# Refining a nanobody against an aminotransferase, one round at a time

The target is adenosylmethionine-8-amino-7-oxononanoate aminotransferase from Planctomycetota; the sequence shown may be one domain of it.

Target sequence: MAAKITGSVVDISPSGDLITDLTAERLVGIGHSEETKIVVDDEFETFGIYGPEHQQPEMTLIAILEDGQPLRLHLVSDSASMMLGVKKGAPVQVH

Starting nanobody, numbered sequentially along the chain rather than by an antibody scheme: QVQLVESGGGLVQPGGSLRLSCAASGSIDKVYLMGWYRQAPGEQRESVASMTESGKADYADSVKGRFTISRDNAKNTVALQMNSLKPEDTAVYYCHALIQTDRDLTLYWGQGTQVTVSS

Predicted structure:
């Protein structure tokens, strides 16, 4: 049984991370595994939800969920907003 | 292995035109976005233009109306037609692409090509 949650980019951090309105509470019904798919701006697909102390490779787009903070999209060692061209209001889906 | 191969830079007079081209090759599952950024000596890099696989283009304000980005998805190529060039367009231009290989969505870029607009 596949669950799907839809949110949006509500802010851009100083480092270019895409801050969403997808809180941990909203994501409770979604598996947080390597198979979890995140679709940004109806275009960009990435897999997995990671903690802030991830060890993912440079230049890889990942989703981060940190205690007390909503899901954010992070391009390791670069700006997700700049390199993807994604702005506030862009849809974000989690499956 | 993914590689980006660029061409088309050079020296041109103000008001002139150049066309940059870039091709992505290697073991590629999907190319989500291809685009160009530039950097002049002593300046921060600037995103110039990008285009998604679906054809959604985005341009820096400084180049709108003068530069046109295009993609050939079958060949994984992107081109930048640069018209009405100005001295302030002088920079190294880098192709970049957001590419899926296996499960990773990774940003790649080329070695850069010099564009010089003589004043």
């Amino acid at each position: 049984m596949a669950a799907k949650i839809t949110g949006s980019v509500v802010d851009i951090s100083p480092s270019g991370d895409l801050i969403t309105d997808l809180t941990a509470e909203r994501l409770v019904g979604i598996g947080h595994s390597e198979e979890t798919k995140i679709v940004v701006d109806d275009e960009f697909e990435t897999f997995g939800i990671y903690g802030p102390e991830h060890q993912q490779p440079e230049m890889t787009l990942i989703a981060i969920l940190e205690d007390g903070q909503p899901l954010r999209l992070h391009l390791v060692s670069d700006s997700a907003s700049m390199m993807l061209g994604v702005k506030k209001g862009a849809p974000v889906q989690v499956h | 292995q993914v590689q980006l191969v660029e061409s088309g830079g050079g020296l041109v007079q103000p008001g002139g035109s150049l066309r940059l081209s870039c091709a992505a090759s290697g073991s590629i599952d999907k190319v989500y976005l291809m685009g160009w950024y530039r950097q002049a000596p002593g300046e921060q890099r600037e995103s110039v233009a990008s285009m998604t696989e679906s054809g959604k283009a985005d341009y820096a304000d400084s180049v709108k109306g003068r530069f046109t980005i295009s993609r050939d998805n079958a060949k994984n190529t992107v081109a930048l037609q640069m018209n009405s060039l100005k001295p302030e367009d002088t920079a190294v231009y880098y192709c970049h692409a957001l590419i899926q290989t296996d499960r990773d969505l990774t940003l790649y870029w080329g070695q850069g090509t010099q564009v010089t607009v003589s004043s």

Every structure here is computed, not measured, and each verdict on binding reflects how a structure prediction model scores that variant's interface, so whether any design really binds is unknown.

## Arg103Gly

The starting nanobody is the first parent. Its Arg103, in the third CDR loop (CDR3), forms a salt bridge with target Glu35. This substitution removes the whole side chain.

Against the target, Arg103Gly makes for a binder predicted to be essentially unchanged, and the parent stays. Gly103 only grazes target Phe47. The salt bridge seems dispensable here, perhaps because glycine puts nothing unfavorable beside the acidic residues.

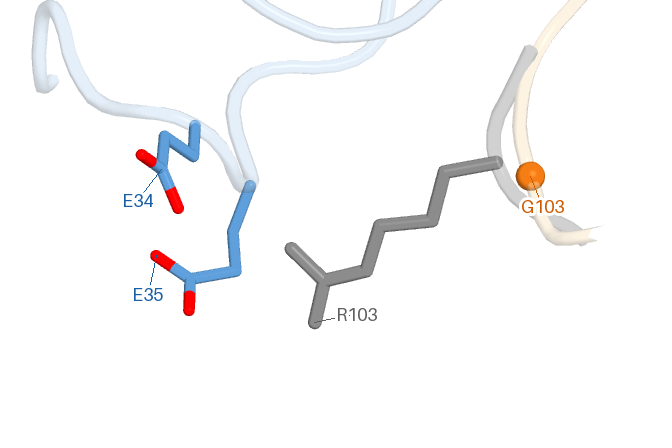
Arg103Gly in close-up, with the old side chain in gray, the new residue in orange and target residues Glu34 and Glu35 in blue. In every panel, a dashed line is a polar contact in that particular model; a bond that most other predictions lack is treated as absent in the text.

## Arg103Val

The same arginine, again paired with target Glu35, now becomes valine: uncharged, branched and oily.

Given Arg103Val, the model would expect binding that is diminished, so the parent is kept. It finds no dependable placement for the new side chain. A likely reason is that valine, unlike glycine, sets a greasy group beside target Glu34 and Glu35 while offering no charge to answer theirs.

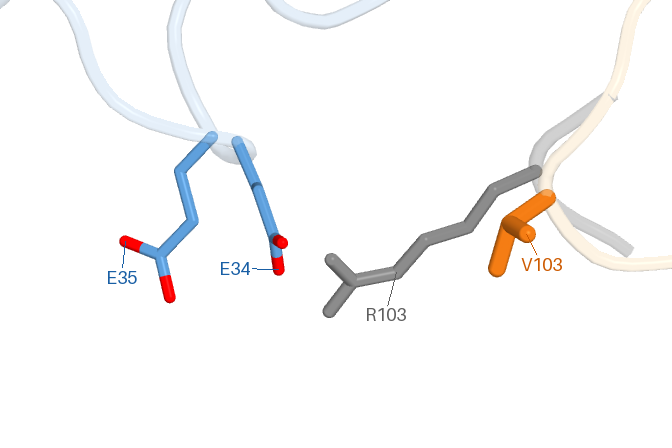
Arg103Val in close-up, with target residues Glu34 and Glu35.

## Asp58Leu

Asp58 sits in the second CDR loop (CDR2), where its negative charge pairs with target Lys87. Leucine is similar in size but cannot form a salt bridge.

Annotation for the binder: Asp58Leu is predicted to make it bind the target no differently. The parent remains. Leu58 rests against target Gly85 instead, while the binder's His96 loses its contact with target Met83. The new nonpolar contact may roughly offset the lost charge pairing.

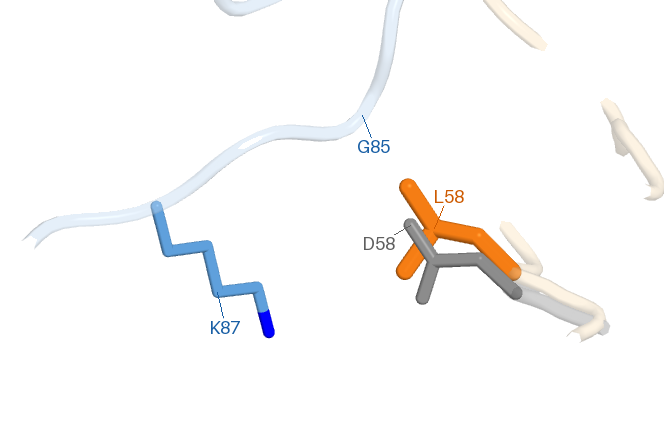
Asp58Leu in close-up, with target residues Gly85 and Lys87.

## Arg103Gly + Thr106Asn

This round pairs the earlier glycine with a second CDR3 substitution. In the parent, Arg103 bridges to target Glu35 and Thr106 lies against target Met59. Asparagine is more polar than threonine and lacks its methyl group.

Against the target, Arg103Gly + Thr106Asn makes for a much worse binder by prediction, and the parent stands. Neither new residue receives a reliable position. Since Arg103Gly alone leaves the prediction about level, suspicion falls on Thr106Asn or on the combination; a more polar side chain is plausibly a poor match for Met59.

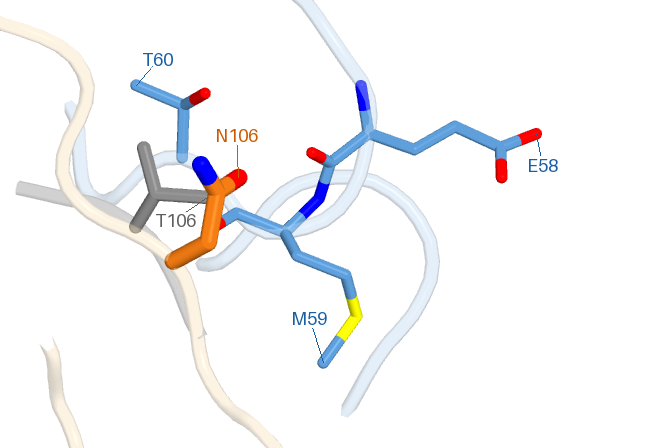
Thr106Asn in close-up, with target residues Glu58, Met59 and Thr60.

## Thr52Val

Thr52, in CDR2, lies against target Glu43. Valine keeps the branched shape but replaces the hydroxyl with a methyl group.

Given Thr52Val, the model would expect binding that is practically unaltered; the parent carries on. Val52 still lies against Glu43, although the neighboring binder residue Ser54 loses its hydrogen bond to that same glutamate. Preserved bulk at position 52 probably helps to hold the prediction level.

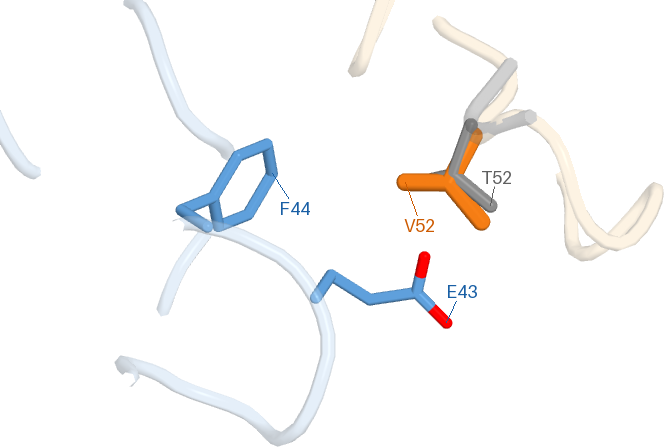
Thr52Val in close-up, with target residues Glu43 and Phe44.

## Arg103His + Leu105Trp

Two CDR3 residues change together. Arg103 has its salt bridge with target Glu35. Leu105 covers target Phe44 and Leu61, and its backbone hydrogen-bonds with the backbone of Leu61. The replacements are a smaller, weakly basic ring and a much larger aromatic one.

Annotation for the binder: Arg103His + Leu105Trp is predicted to make it bind the target far worse. The parent is retained. The model commits to no clear arrangement for either residue. Tryptophan's bulk may be hard to fit, but the two effects cannot be separated.

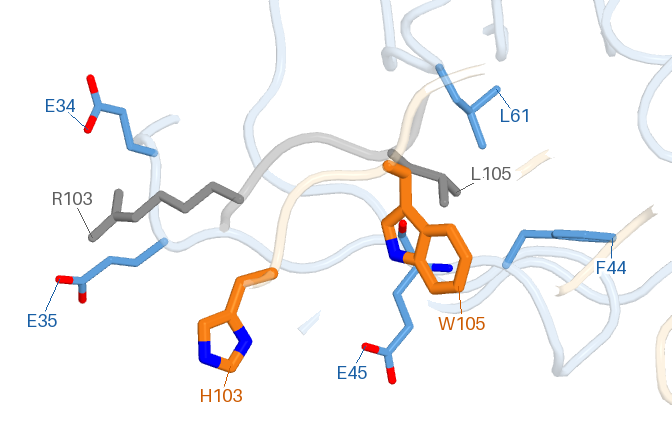
Arg103His and Leu105Trp in close-up, with target residues Glu34, Glu35, Phe44, Glu45 and Leu61.

## Glu53Pro

Glu53 is a CDR2 residue that makes only marginal contact with target Glu43, another acid. Proline removes the negative charge but also stiffens the backbone.

Against the target, Glu53Pro makes for a binder predicted to be far worse, and the parent is unchanged. The new residue has no trustworthy pose. With so little contact to lose, the likelier problem is proline's rigidity in a loop whose neighbors face the target.

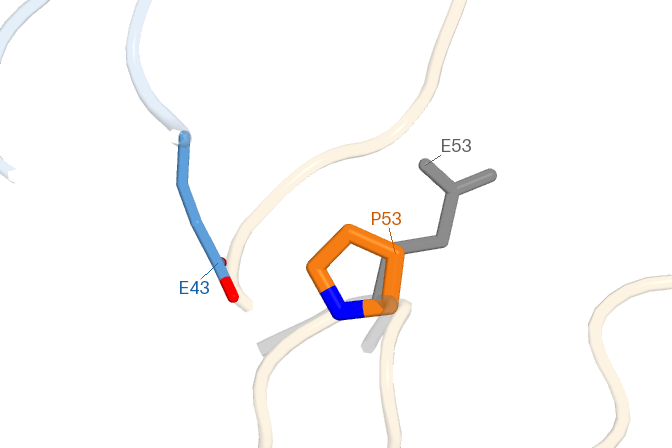
Glu53Pro in close-up, with target residue Glu43.

## Gln100Arg + Thr106Ile

Both substitutions fall in CDR3. Gln100 is neutral and just reaches target Phe47; Thr106 lies against target Met59. Arginine brings a positive charge, isoleucine a larger and fully nonpolar side chain.

Given Gln100Arg + Thr106Ile, the model would expect binding that is improved. Both substitutions are carried forward in a new parent. Arg100 comes just within reach of target Glu45, Ile106 keeps the Met59 contact, and the binder's Thr52 gains a hydrogen bond to target Glu43. Opposite charge near Glu45 and an oilier partner for Met59 both make sense, but this round cannot apportion the gain.

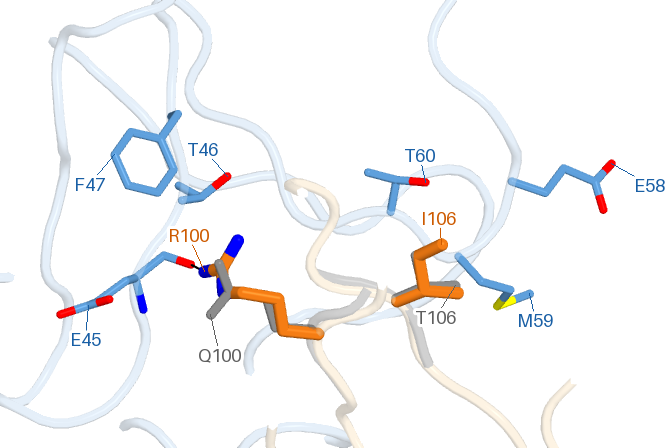
Gln100Arg and Thr106Ile in close-up, with target residues Glu45, Thr46, Phe47, Glu58, Met59 and Thr60.

## Thr52Ser

In the current parent, Thr52 both hydrogen-bonds to target Glu43 and lies against it. Serine keeps the hydroxyl and drops the methyl group, the reverse of the valine swap.

Annotation for the binder: Thr52Ser is predicted to make it bind the target much worse. The parent holds. Ser52 hardly meets Glu43, and CDR2 also loses Ser54's hydrogen bond to Glu43, Lys56's salt bridge with target Asp41 and Asp58's with target Lys87. New contacts from the binder's Tyr37 and Trp109 to target Met82 and Met83 do not compensate. The missing methyl bulk, which valine retains, is a plausible cause.

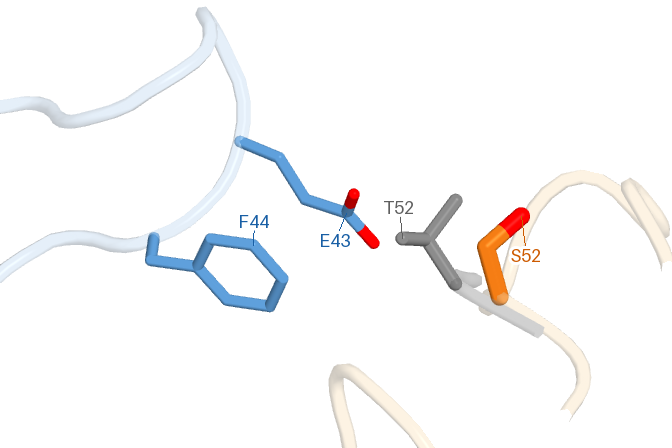
Thr52Ser in close-up, with target residues Glu43 and Phe44.

## Ser54Phe

Ser54, also in CDR2, hydrogen-bonds to target Glu43. Phenylalanine is large, aromatic and unable to make that bond through its side chain.

Against the target, Ser54Phe makes for a worse binder, the model predicts, so the parent stays in place. Phe54 does lie against Glu43, but the hydrogen bond is gone, as are Thr52's bond to Glu43 and Tyr32's contact with target Glu45. A nonpolar ring is probably a poor substitute for a polar group beside an acid.

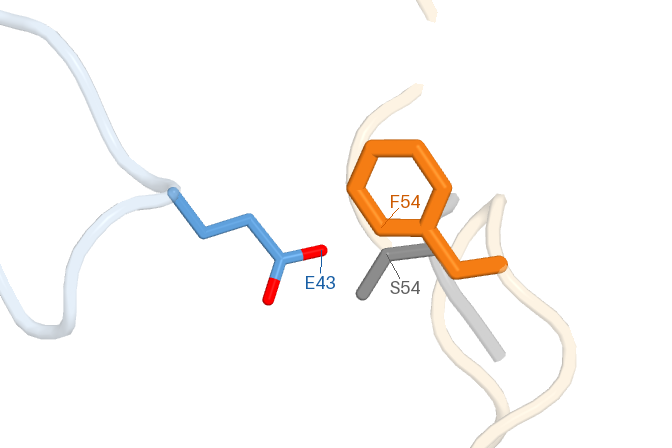
Ser54Phe in close-up, with target residue Glu43.

## Tyr32Trp + Arg103Trp

Tyr32, in the first CDR loop (CDR1), lies across target Glu43, Phe44 and Glu45 and hydrogen-bonds to Glu45. Arg103 bridges to target Glu35, hydrogen-bonds to the backbone of Glu34 and rests on Phe47. Both become tryptophan.

Given Tyr32Trp + Arg103Trp, the model would expect binding that is severely diminished, and the parent is kept. Neither tryptophan settles into a believable position. Losing arginine's charge near acidic residues may contribute, though the round does not show which substitution does the harm.

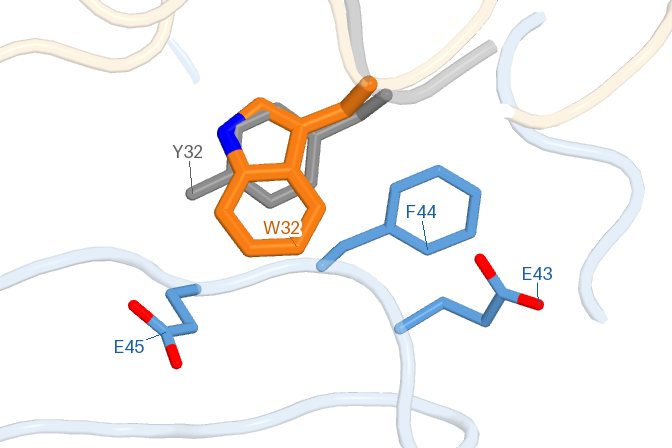
Tyr32Trp in close-up, with target residues Glu43, Phe44 and Glu45.

## Arg100Leu

Arg100, part of the parent since the Gln100Arg + Thr106Ile round, sits at the edge of contact with target Glu45. Leucine removes its charge and shortens its reach.

Annotation for the binder: Arg100Leu is predicted to make it bind the target worse. The parent keeps its arginine. Leu100 has no lasting contact with the target. Even a loosely placed positive charge may be useful close to Glu45, and leucine cannot supply one.

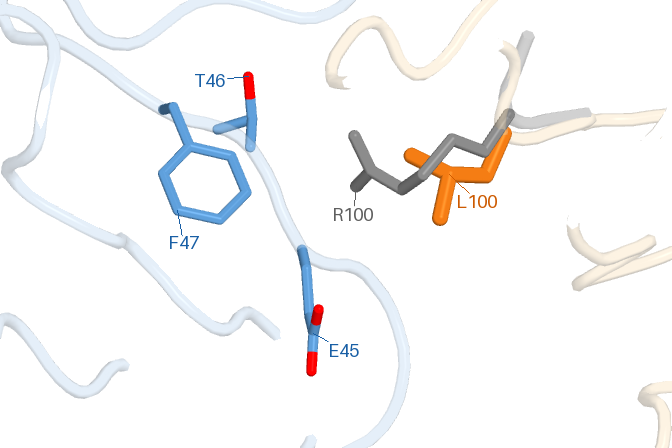
Arg100Leu in close-up, with target residues Glu45, Thr46 and Phe47.

## Ser50His

Ser50 lies in CDR2 without a consistent contact of its own to the target. Histidine is considerably larger and could reach farther.

Against the target, Ser50His makes for a worse binder in the model's prediction; the parent continues. His50 merely skims target Leu84 and Gly85, while the binder's Arg103 picks up contact with target Glu34. The added bulk may cost more than such light contact returns.

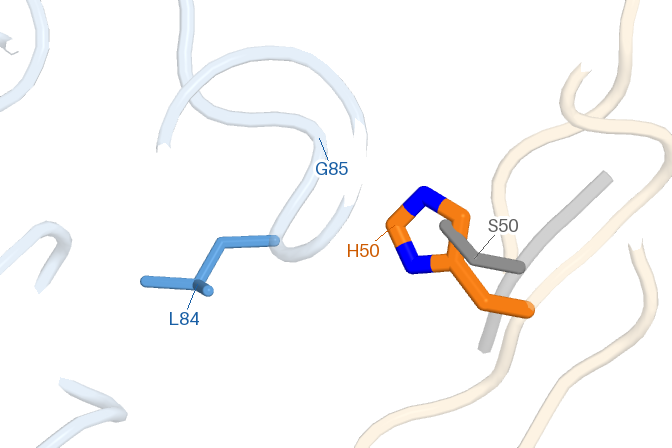
Ser50His in close-up, with target residues Leu84 and Gly85.

## Asp29Tyr

Asp29 is in CDR1 and does not touch the target. The substitution exchanges a small acid for a large aromatic residue.

Given Asp29Tyr, the model would expect binding that is improved, and tyrosine joins the parent. Yet Tyr29 does not touch the target either. Elsewhere, the binder's Arg103 gives up its salt bridge with target Glu35 and hydrogen-bonds to the backbone of target Phe47. These contacts do not explain the gain.

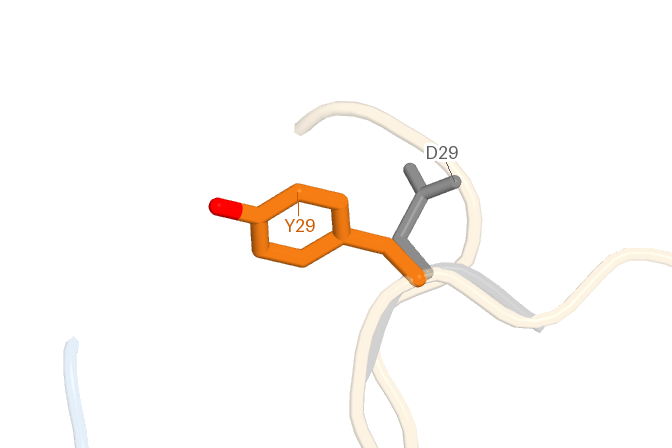
Asp29Tyr in close-up, with no target residue near enough to be drawn.

## Arg100Tyr

In this parent, Arg100 forms a full salt bridge with target Glu45. Tyrosine can still hydrogen-bond, but it is normally uncharged.

Annotation for the binder: Arg100Tyr is predicted to make it bind the target far worse. Arginine stays in the parent. Tyr100 is given no convincing placement. As with leucine at this position, the lost positive charge opposite Glu45 is the simplest explanation.

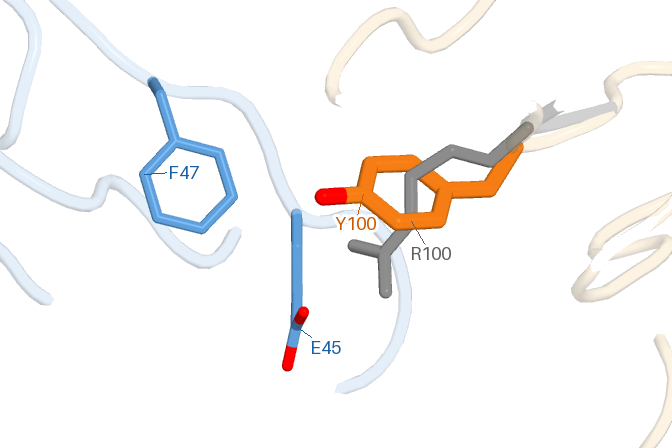
Arg100Tyr in close-up, with target residues Glu45 and Phe47.

## Leu105Ala

Leu105 covers target Phe44 and Leu61 with its side chain, while its backbone hydrogen-bonds with the backbone of Leu61. Alanine trims the side chain to a single methyl group.

Against the target, Leu105Ala makes for a better binder, according to the prediction, and alanine enters the parent. The side-chain contacts disappear but the backbone hydrogen bond survives, and the binder's His96 gains a hydrogen bond to the backbone of target Met83. Position 105 may matter more for its backbone than for its bulk, though this does not fully account for the gain.

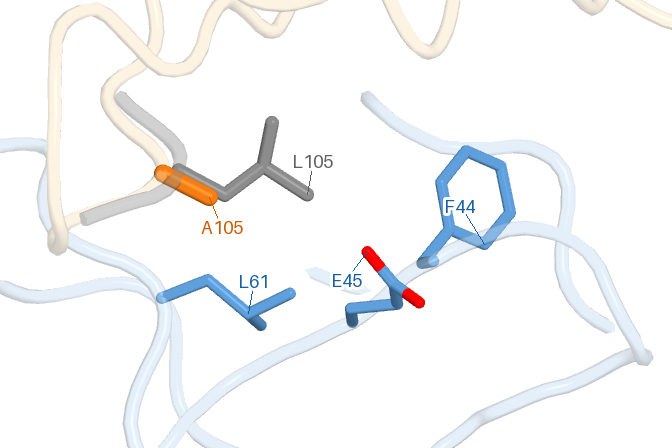
Leu105Ala in close-up, with target residues Phe44, Glu45 and Leu61.

## Tyr32His + Arg103His

Tyr32 rests on target Phe44 and Glu45 and hydrogen-bonds to Glu45. Arg103 lies against target Glu34 and Phe47 and hydrogen-bonds to the backbone of both. Histidine is smaller than either.

Given Tyr32His + Arg103His, the model would expect binding that is diminished, so the parent remains. His32 still rests on Phe44 and Glu45 but now hydrogen-bonds to the backbone of Glu43 and Glu45; His103 turns to Glu35 while keeping Phe47. The binder's Asp104 loses target Thr60. Histidine's shorter reach may be a handicap, but the contacts give no clear reason and the pair stays unresolved.

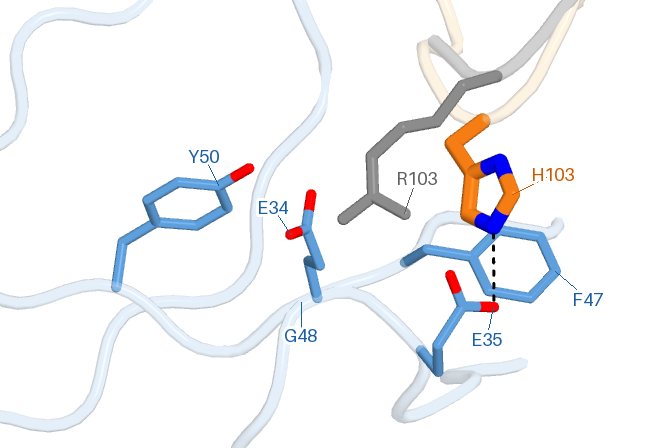
Arg103His in close-up, with target residues Glu34, Glu35, Phe47, Gly48 and Tyr50.

## Asp58Glu + Leu98Phe

Asp58 pairs with target Lys87, and Leu98 in CDR3 sits among target Phe44, Leu61 and Leu84. Each substitution keeps the general chemistry but adds size.

Annotation for the binder: Asp58Glu + Leu98Phe is predicted to make it bind the target far worse. The parent is not replaced. Both new residues keep their predecessors' contacts, but His96 loses its hydrogen bond to Met83, Arg45 its contact with target Met82, and Asp104 its contact with Thr60. The extra size may disturb the surrounding fit; which residue is responsible is unknown.

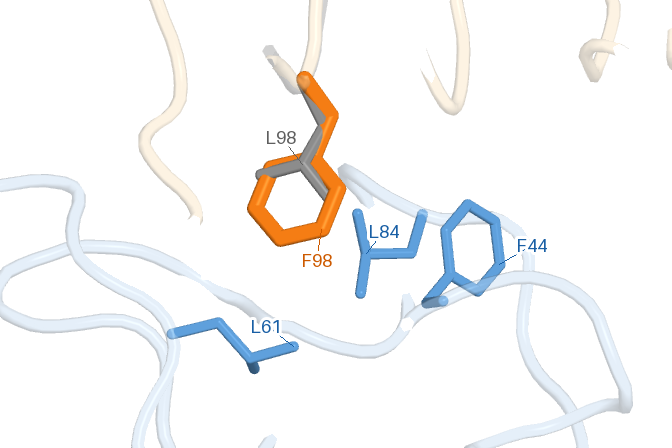
Leu98Phe in close-up, with target residues Phe44, Leu61 and Leu84.

## The resulting design

The best design overall is the parent that emerged from Leu105Ala. It carries Asp29Tyr, Gln100Arg, Leu105Ala and Thr106Ile, and is predicted to bind far better than the starting nanobody.

Final nanobody sequence: QVQLVESGGGLVQPGGSLRLSCAASGSIYKVYLMGWYRQAPGEQRESVASMTESGKADYADSVKGRFTISRDNAKNTVALQMNSLKPEDTAVYYCHALIRTDRDAILYWGQGTQVTVSS

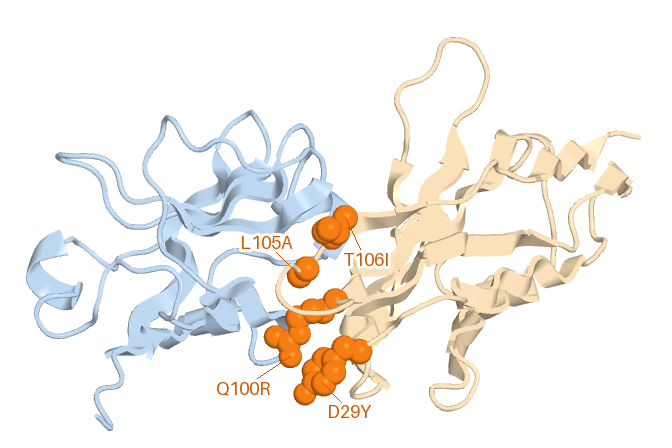
The whole final complex, with the target in pale blue, the binder in pale orange and the side chains that differ from the start as orange spheres.

## What this target wants from a binder

The predictions favor a nonpolar core bordered by matched charges. Binder Leu33 and Leu98 meet target Phe44 and Leu84, while Ile106 and Leu107 cover Met59. Keep these side chains oily: polar Asn106 appears in a failed pair, and even the larger Phe98 appears in another, though neither is tested alone.

Around that core, position 100 favors arginine facing Glu45, since leucine and tyrosine both fare worse. Arg45 and Lys56 answer target Asp78 and Asp41, pairings worth preserving although neither residue is varied. Asp58 answers Lys87, but leucine's level result shows that this bridge is not strictly required.

Against Glu43, position 52 wants threonine or valine rather than serine, and position 54 favors a small polar residue over phenylalanine. Position 103 tolerates glycine in the starting design but not valine; arginine is the safe choice, while histidine and tryptophan are tried only in pairs. At position 105, a small side chain that leaves the backbone bond to Leu61 intact is favored. Tyr32 is best left alone, though its replacements are never isolated.

Avoid proline at 53 and added bulk at 50. Tyrosine at 29 is favored for reasons the contacts do not reveal, a reminder that a useful substitution need not touch the target.